# Reading a minibinder interface on a winged helix-turn-helix regulator

The starting design is a helical minibinder of 67 residues, sitting against a winged helix-turn-helix transcriptional regulator from Ideonella dechloratans. Every structure here is a prediction, and each effect on binding is judged from those modelled interfaces, not measured.

Target sequence: MPASPSPIDPDELGAALGELRGLLGRLQRRLRSQSELRQFNTAQVAVFHHLIRHEDATVAELAQVEHMRPQSMGAVVASLQALGLVQGRPDPGDGRKVLLSLTAAGRRAVHDSRASRDDWLLAAVSRLCSPQEQALLVQAVPLLARLADAED

Starting binder: GVREFFEAFAELFGRDDLDKLRPFLRAYRQVQNPDDDNPMTEEDFDTIESFLERGLSFDEILRYFAQ

Backbone model:
Amino acid sequence: MPASPSPIDPDELGAALGELRGLLGRLQRRLRSQSELRQFNTAQVAVFHHLIRHEDATVAELAQVEHMRPQSMGAVVASLQALGLVQGRPDPGDGRKVLLSLTAAGRRAVHDSRASRDDWLLAAVSRLCSPQEQALLVQAVPLLARLADAED
Amino acid sequence: GVREFFEAFAELFGRDDLDKLRPFLRAYRQVQNPDDDNPMTEEDFDTIESFLERGLSFDEILRYFAQ
């Protein structure tokens, strides 16, 4: 294990993290523009990603995860149901609630979007980054995952 | 309530995509949480459905509920 470098000046780290926050937003928007889901708003896309990962959810669960009012999330879900991309069935534990899942069309839309986005990103990294820079990006992934998964 | 429903429709589909209004209404009815602060009532849903059947426009329906 190589020795740790000297601690970074807290002011320098703070400035870099501020820039990183802005760049993450810009990169997400760029990746979204390569996605076949680009016609959907951020909340609609979040529903797709949640249901791919978790198989099903209620409106209340989706609202909680996305920090939205349940009524607002209900409307988002209803829009995706109206488009045939999300389906519902009664929740066995509470018949007044609906368990939501992706239809075959919804799963296909997410799959096609991921393929297009991943192809673009791989091509961009291959074109713009040296092999050493690519290795650095690979090493950064678990760090970014820890930050994304952090709870306070 | 009814105003939030129509605002959400306009934002998600636009006022001109009227083919989606009836399927959206039905889906919204299915997923509306009973714990919402101001849920649409069964009468609200039935009234909107009736107006759509009669061919009232988005704005005409909203004016009825704005009273």

The binder lies mainly along the target helix running through Ala75, Ala78, Ser79, Ala82 and Leu83, a face rich in small side chains. Binder helix 1 contributes Leu12, the following loop adds Phe13, and helix 2 supplies Lys20, Pro23, Phe24, Ala27, Tyr28 and Val31. Binder Gln30 hydrogen bonds to target Gln81, and binder Asp36 meets target Gln71. Each round tests a mutation on the incumbent, meaning the best design so far.

## The face of the target helix

Round 1 is p.Ala27Phe. Compared with the incumbent, this binder shows a large predicted loss of affinity. Binder Ala27, in helix 2, fits against target Ala78 and Gln81, and with phenylalanine there the complex can no longer be modelled reliably. An interface alanine often marks a place where two backbones approach closely, so the likely explanation is that the ring has no room.

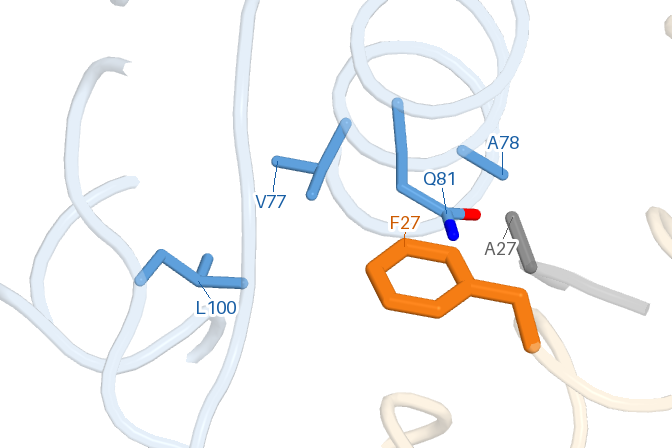
The p.Ala27Phe site with target Val77, Ala78, Gln81 and Leu100, showing the old side chain in gray, the new one in orange and target residues in blue. These views use one predicted model apiece and draw its polar contacts as dashes; some don't hold up in repeat predictions, and the text doesn't count them.

Round 2 tries p.Phe13Ala. Carrying it, the design is expected to be a far weaker binder than the incumbent. Binder Phe13 reaches from its loop to cover target Ser79 and Leu83, whereas the alanine variant finds no convincing placement on the target. A methyl group presumably cannot replace the nonpolar surface that the ring buries. The starting design stays.

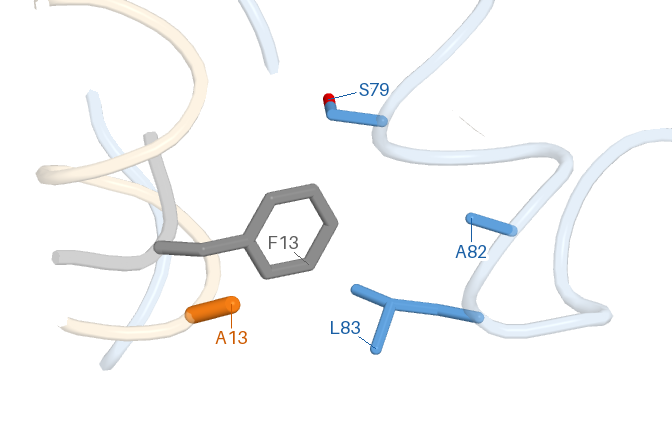
Binder p.Phe13Ala beside target Ser79, Ala82 and Leu83.

## The rim around target Gln71

Round 3 evaluates p.Glu4Pro for its effect on binding, and the computed call is neutral. Binder Glu4, early in helix 1, only grazes target Gln71, and proline makes no lasting contact. Proline is often tolerated in the first turn of a helix, and there seems to be little interaction to lose. Glutamate stays.

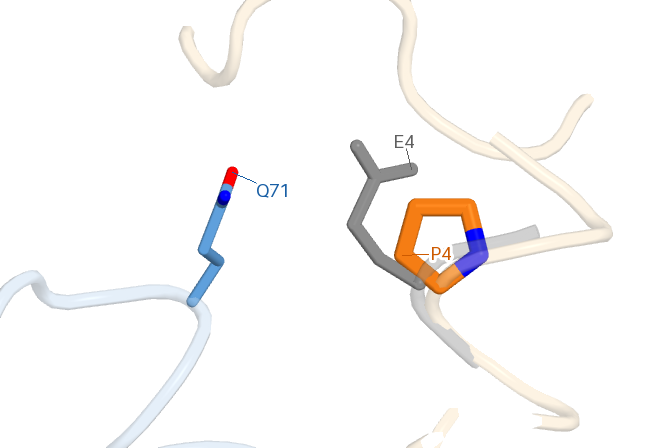
Binder p.Glu4Pro with target Gln71.

Round 4 puts p.Asp37Asn in the binder: predicted to be on par with the incumbent. The loop aspartate has no consistent partner on the target, and asparagine just brushes target Gln71. Removing a charge while keeping the shape apparently matters little this far out, and the mutation is not kept.

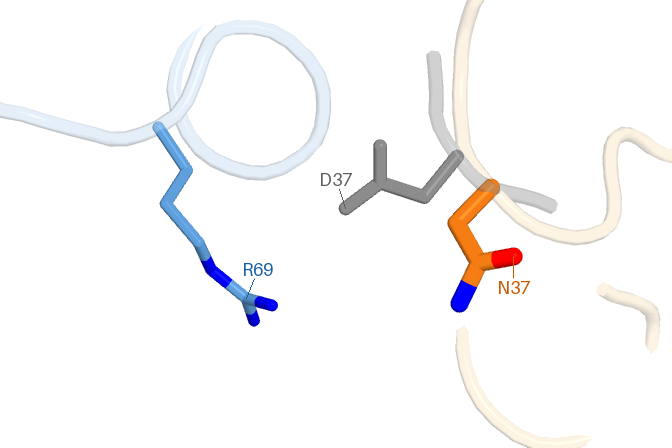
Binder p.Asp37Asn with target Arg69.

## Binder helices 1 and 2

Round 5 brings p.Leu12Phe, which in silico should raise affinity. Binder Leu12 rests on target Ala75 and Ser79. Phenylalanine keeps both and extends to target Gln44 and Val76. Nearby, binder Phe13 picks up target Ala82, while binder Phe24 loses target Ala75. The broader ring plausibly fills space that leucine leaves open, bridging to a second target helix at Gln44. This design becomes the incumbent.

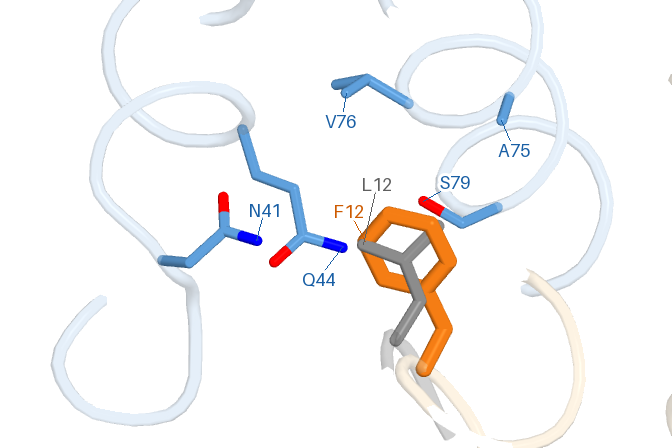
Binder p.Leu12Phe among target Asn41, Gln44, Ala75, Val76 and Ser79.

Round 6 is p.Lys20Phe. Relative to the incumbent, this binder shows a modelled loss of affinity. Binder Lys20, in helix 2, lies against target Leu83, and phenylalanine contacts both that residue and target Ala82. The contacts alone don't explain the loss. Perhaps a rigid ring suits this edge less well than a flexible chain does. Lysine is retained.

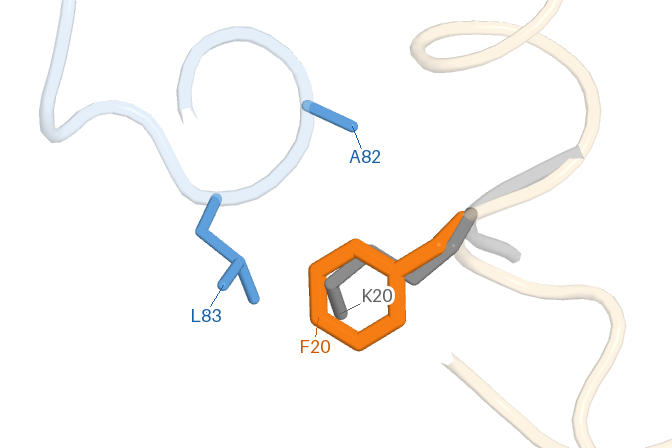
Binder p.Lys20Phe next to target Ala82 and Leu83.

Round 7 tries p.Pro23Arg. With it, the design is predicted to bind more strongly than the incumbent. Both proline and arginine sit against target Ala82, so the contact changes are elsewhere in helix 2: binder Lys20 gains target Ala82, and binder Phe24 recovers target Ala75. Replacing proline restores a backbone amide hydrogen and may let the helix settle better, while arginine's long aliphatic stem can still cover an alanine. The mutation is carried forward with p.Leu12Phe.

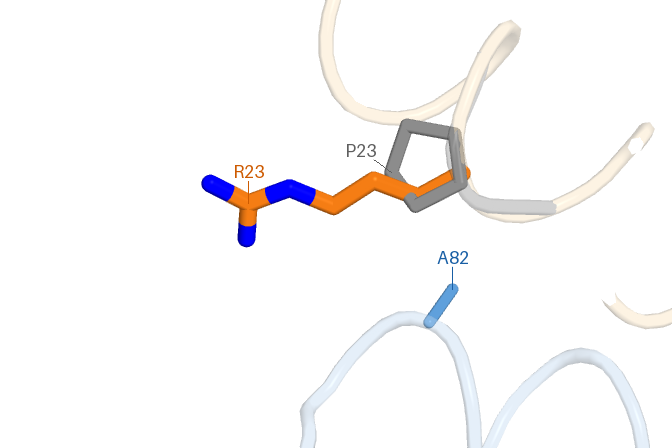
Binder p.Pro23Arg with target Ala82.

Round 8 evaluates p.Ala8Leu, and the predicted effect on binding is unfavorable. Binder Ala8, in helix 1, only skims target Ala75. Leucine makes fuller contact there, and binder Glu4 and Tyr28 both gain hydrogen bonds to target Gln71. Those gains do not account for the result. The larger side chain may crowd the approach to the target helix, and exposed hydrogen bonds often earn little because they compete with water. Alanine stays.

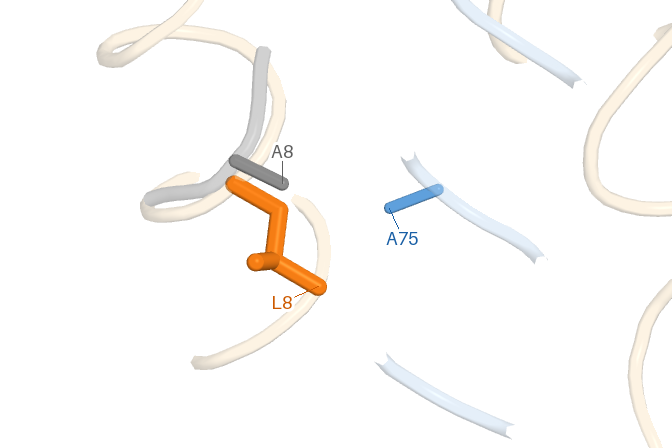
Binder p.Ala8Leu with target Ala75.

## The binder's loops and outer surface

Round 9 puts p.Ser57Thr in the binder: expected to bind about as well as the incumbent. Neither residue engages the target from this loop. Threonine keeps the hydroxyl and adds a methyl, a modest change that the interface apparently does not feel, and it is not adopted.

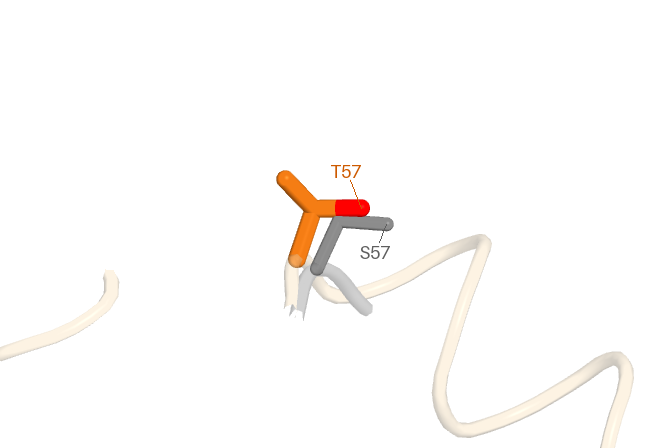
Binder p.Ser57Thr, with no target residue near enough to draw.

Round 10 brings p.Phe13Met, which in silico should lower affinity sharply. Methionine meets the same target residues as the ring: Ser79, Ala82 and Leu83. Binder Phe12 gains target Asn41, and binder Arg23 gains a hydrogen bond to the backbone of target Ala82. Meanwhile, binder Lys20 and Phe24 lose target Ala82 and Ala75, respectively. Having the same neighbors need not mean fitting them equally well, and a flexible thioether is probably a poor substitute for a flat, rigid ring. Phenylalanine stays.

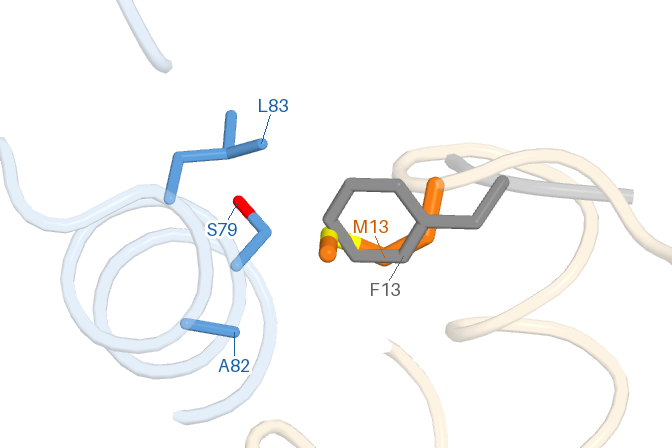
Binder p.Phe13Met beside target Ser79, Ala82 and Leu83.

Round 11 is p.Glu43Arg. Compared with the incumbent, this binder shows essentially no change in computed affinity. The position is in helix 3, and neither side chain holds a contact with the target. That separation probably explains why even a charge reversal passes unnoticed. The incumbent stands.

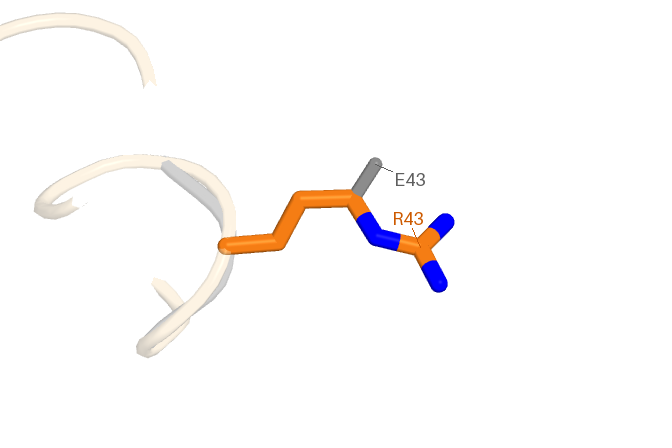
Binder p.Glu43Arg, with no target residue within drawing range.

Round 12 tries p.Asn33Leu. Carrying it, the design is predicted to bind no differently from the incumbent. Binder Asn33 lies in a loop against target Pro70, and leucine adds target Ala60. Binder Arg23 also gains a hydrogen bond to the backbone of target Ala82, and binder Tyr28 reaches target Gly74. The additions bring no evident benefit, possibly because the new nonpolar contact is peripheral. Asparagine is retained.

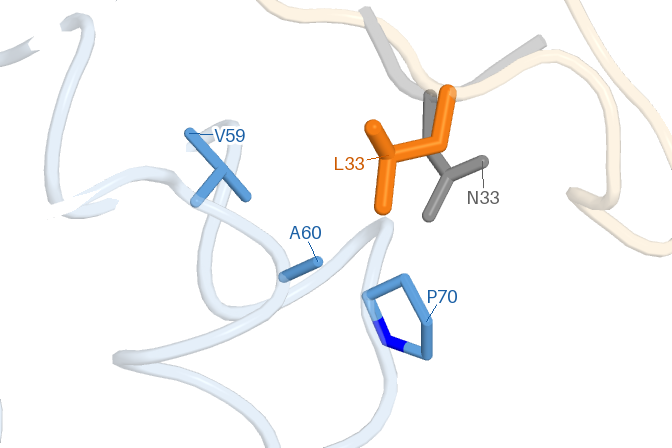
Binder p.Asn33Leu near target Val59, Ala60 and Pro70.

Round 13 evaluates p.Gly14Pro, and the computed call on binding is favorable. Neither residue makes a persistent target contact, so the contacts offer no explanation. Position 14 does, however, directly follow binder Phe12 and Phe13. Exchanging the most flexible residue for the most constrained may steady the loop and hold those rings in place. The mutation joins the incumbent.

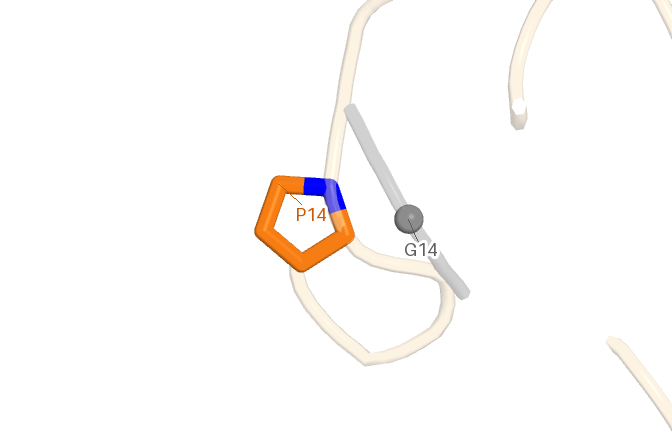
Binder p.Gly14Pro, with no target residue close enough to appear.

## The binder's N-terminus and the patch at target Leu83

Round 14 puts p.Arg3Ala in the binder: modelled as on par with the incumbent. Near the start of helix 1, neither arginine nor alanine has a regular partner on the target. Alanine suits a helix, and the lost charge seems dispensable for the interface. The mutation is not kept.

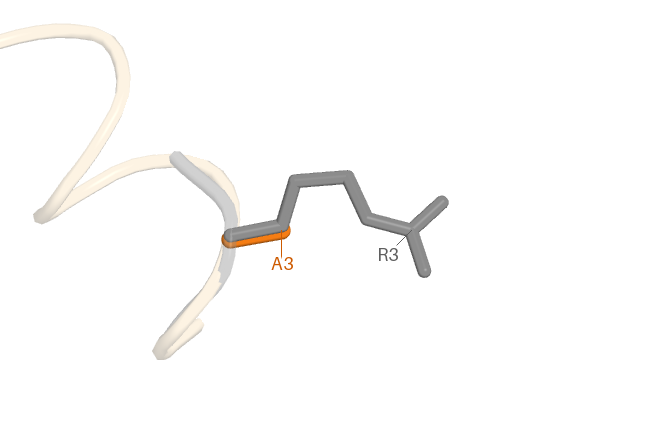
Binder p.Arg3Ala, with no target residue near enough to show.

Round 15 brings p.Lys20Met, which in silico should not alter affinity. In the current incumbent, binder Lys20 makes only glancing contact with target Ala82 and Leu83, while methionine settles more firmly on Ala82. Methionine is unbranched and flexible like lysine, so its tolerance, set against the loss with phenylalanine, suggests that shape matters more than charge here. Lysine stays.

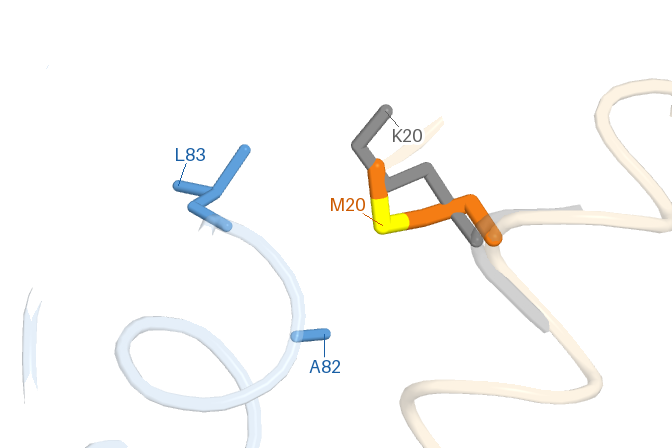
Binder p.Lys20Met next to target Ala82 and Leu83.

Round 16 is p.Phe13Leu. Against the incumbent, this binder shows a predicted loss of affinity. Binder Phe13 spans target Ser79, Ala82 and Leu83, but leucine holds only Leu83, and binder Phe24 loses target Ala75. Together with the alanine and methionine results, this suggests that being hydrophobic is not enough and that the patch needs the breadth of the ring. Phenylalanine is retained.

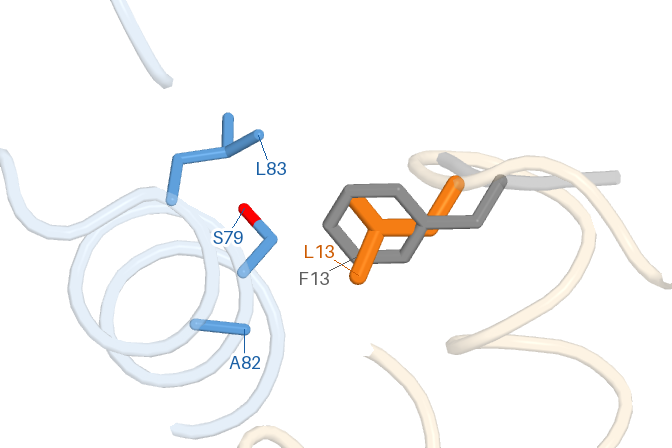
Binder p.Phe13Leu beside target Ser79, Ala82 and Leu83.

## The interface as a whole

The best design overall carries p.Leu12Phe/p.Gly14Pro/p.Pro23Arg. It is predicted to bind far better than the starting design, and its interface is modelled with confidence.

Final binder: GVREFFEAFAEFFPRDDLDKLRRFLRAYRQVQNPDDDNPMTEEDFDTIESFLERGLSFDEILRYFAQ

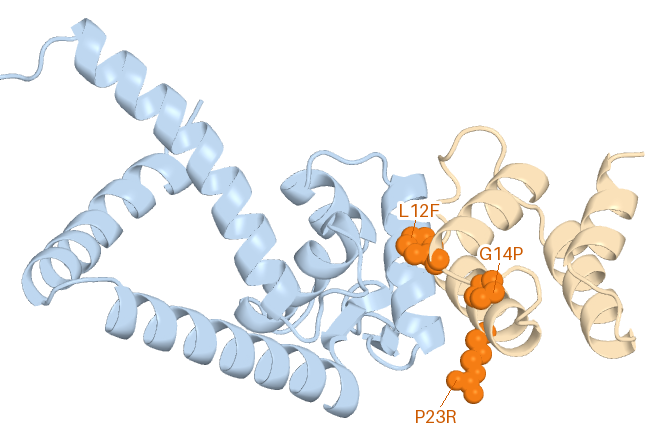
The final complex, with the target in pale blue, the binder in pale orange and the side chains that differ from the start as orange spheres.

The predictions favor broad aromatic side chains laid over the target's alanine-rich helix. Binder Phe12 covers target Gln44, Ala75, Val76 and Ser79, and binder Phe13 continues across Ser79, Ala82 and Leu83. Binder Phe24 and Tyr28 cover target Ala75 and Ala78, flanked by binder Gln30, with its hydrogen bond to target Gln81, and binder Val31, against target Val59 and Gly74. Those last four binder positions are never mutated, so their roles rest on the modelled contacts alone.

Around that core, the predictions favor a small residue at binder position 27, proline over glycine at 14, arginine over proline at 23, and a flexible chain at 20. They are indifferent to the mutations tried at 3, 4, 33, 37, 43 and 57. They disfavor replacing the ring at 13 with alanine, methionine or leucine, and placing bulky hydrophobic residues at 8, 20 or 27, even where the larger side chain adds contacts.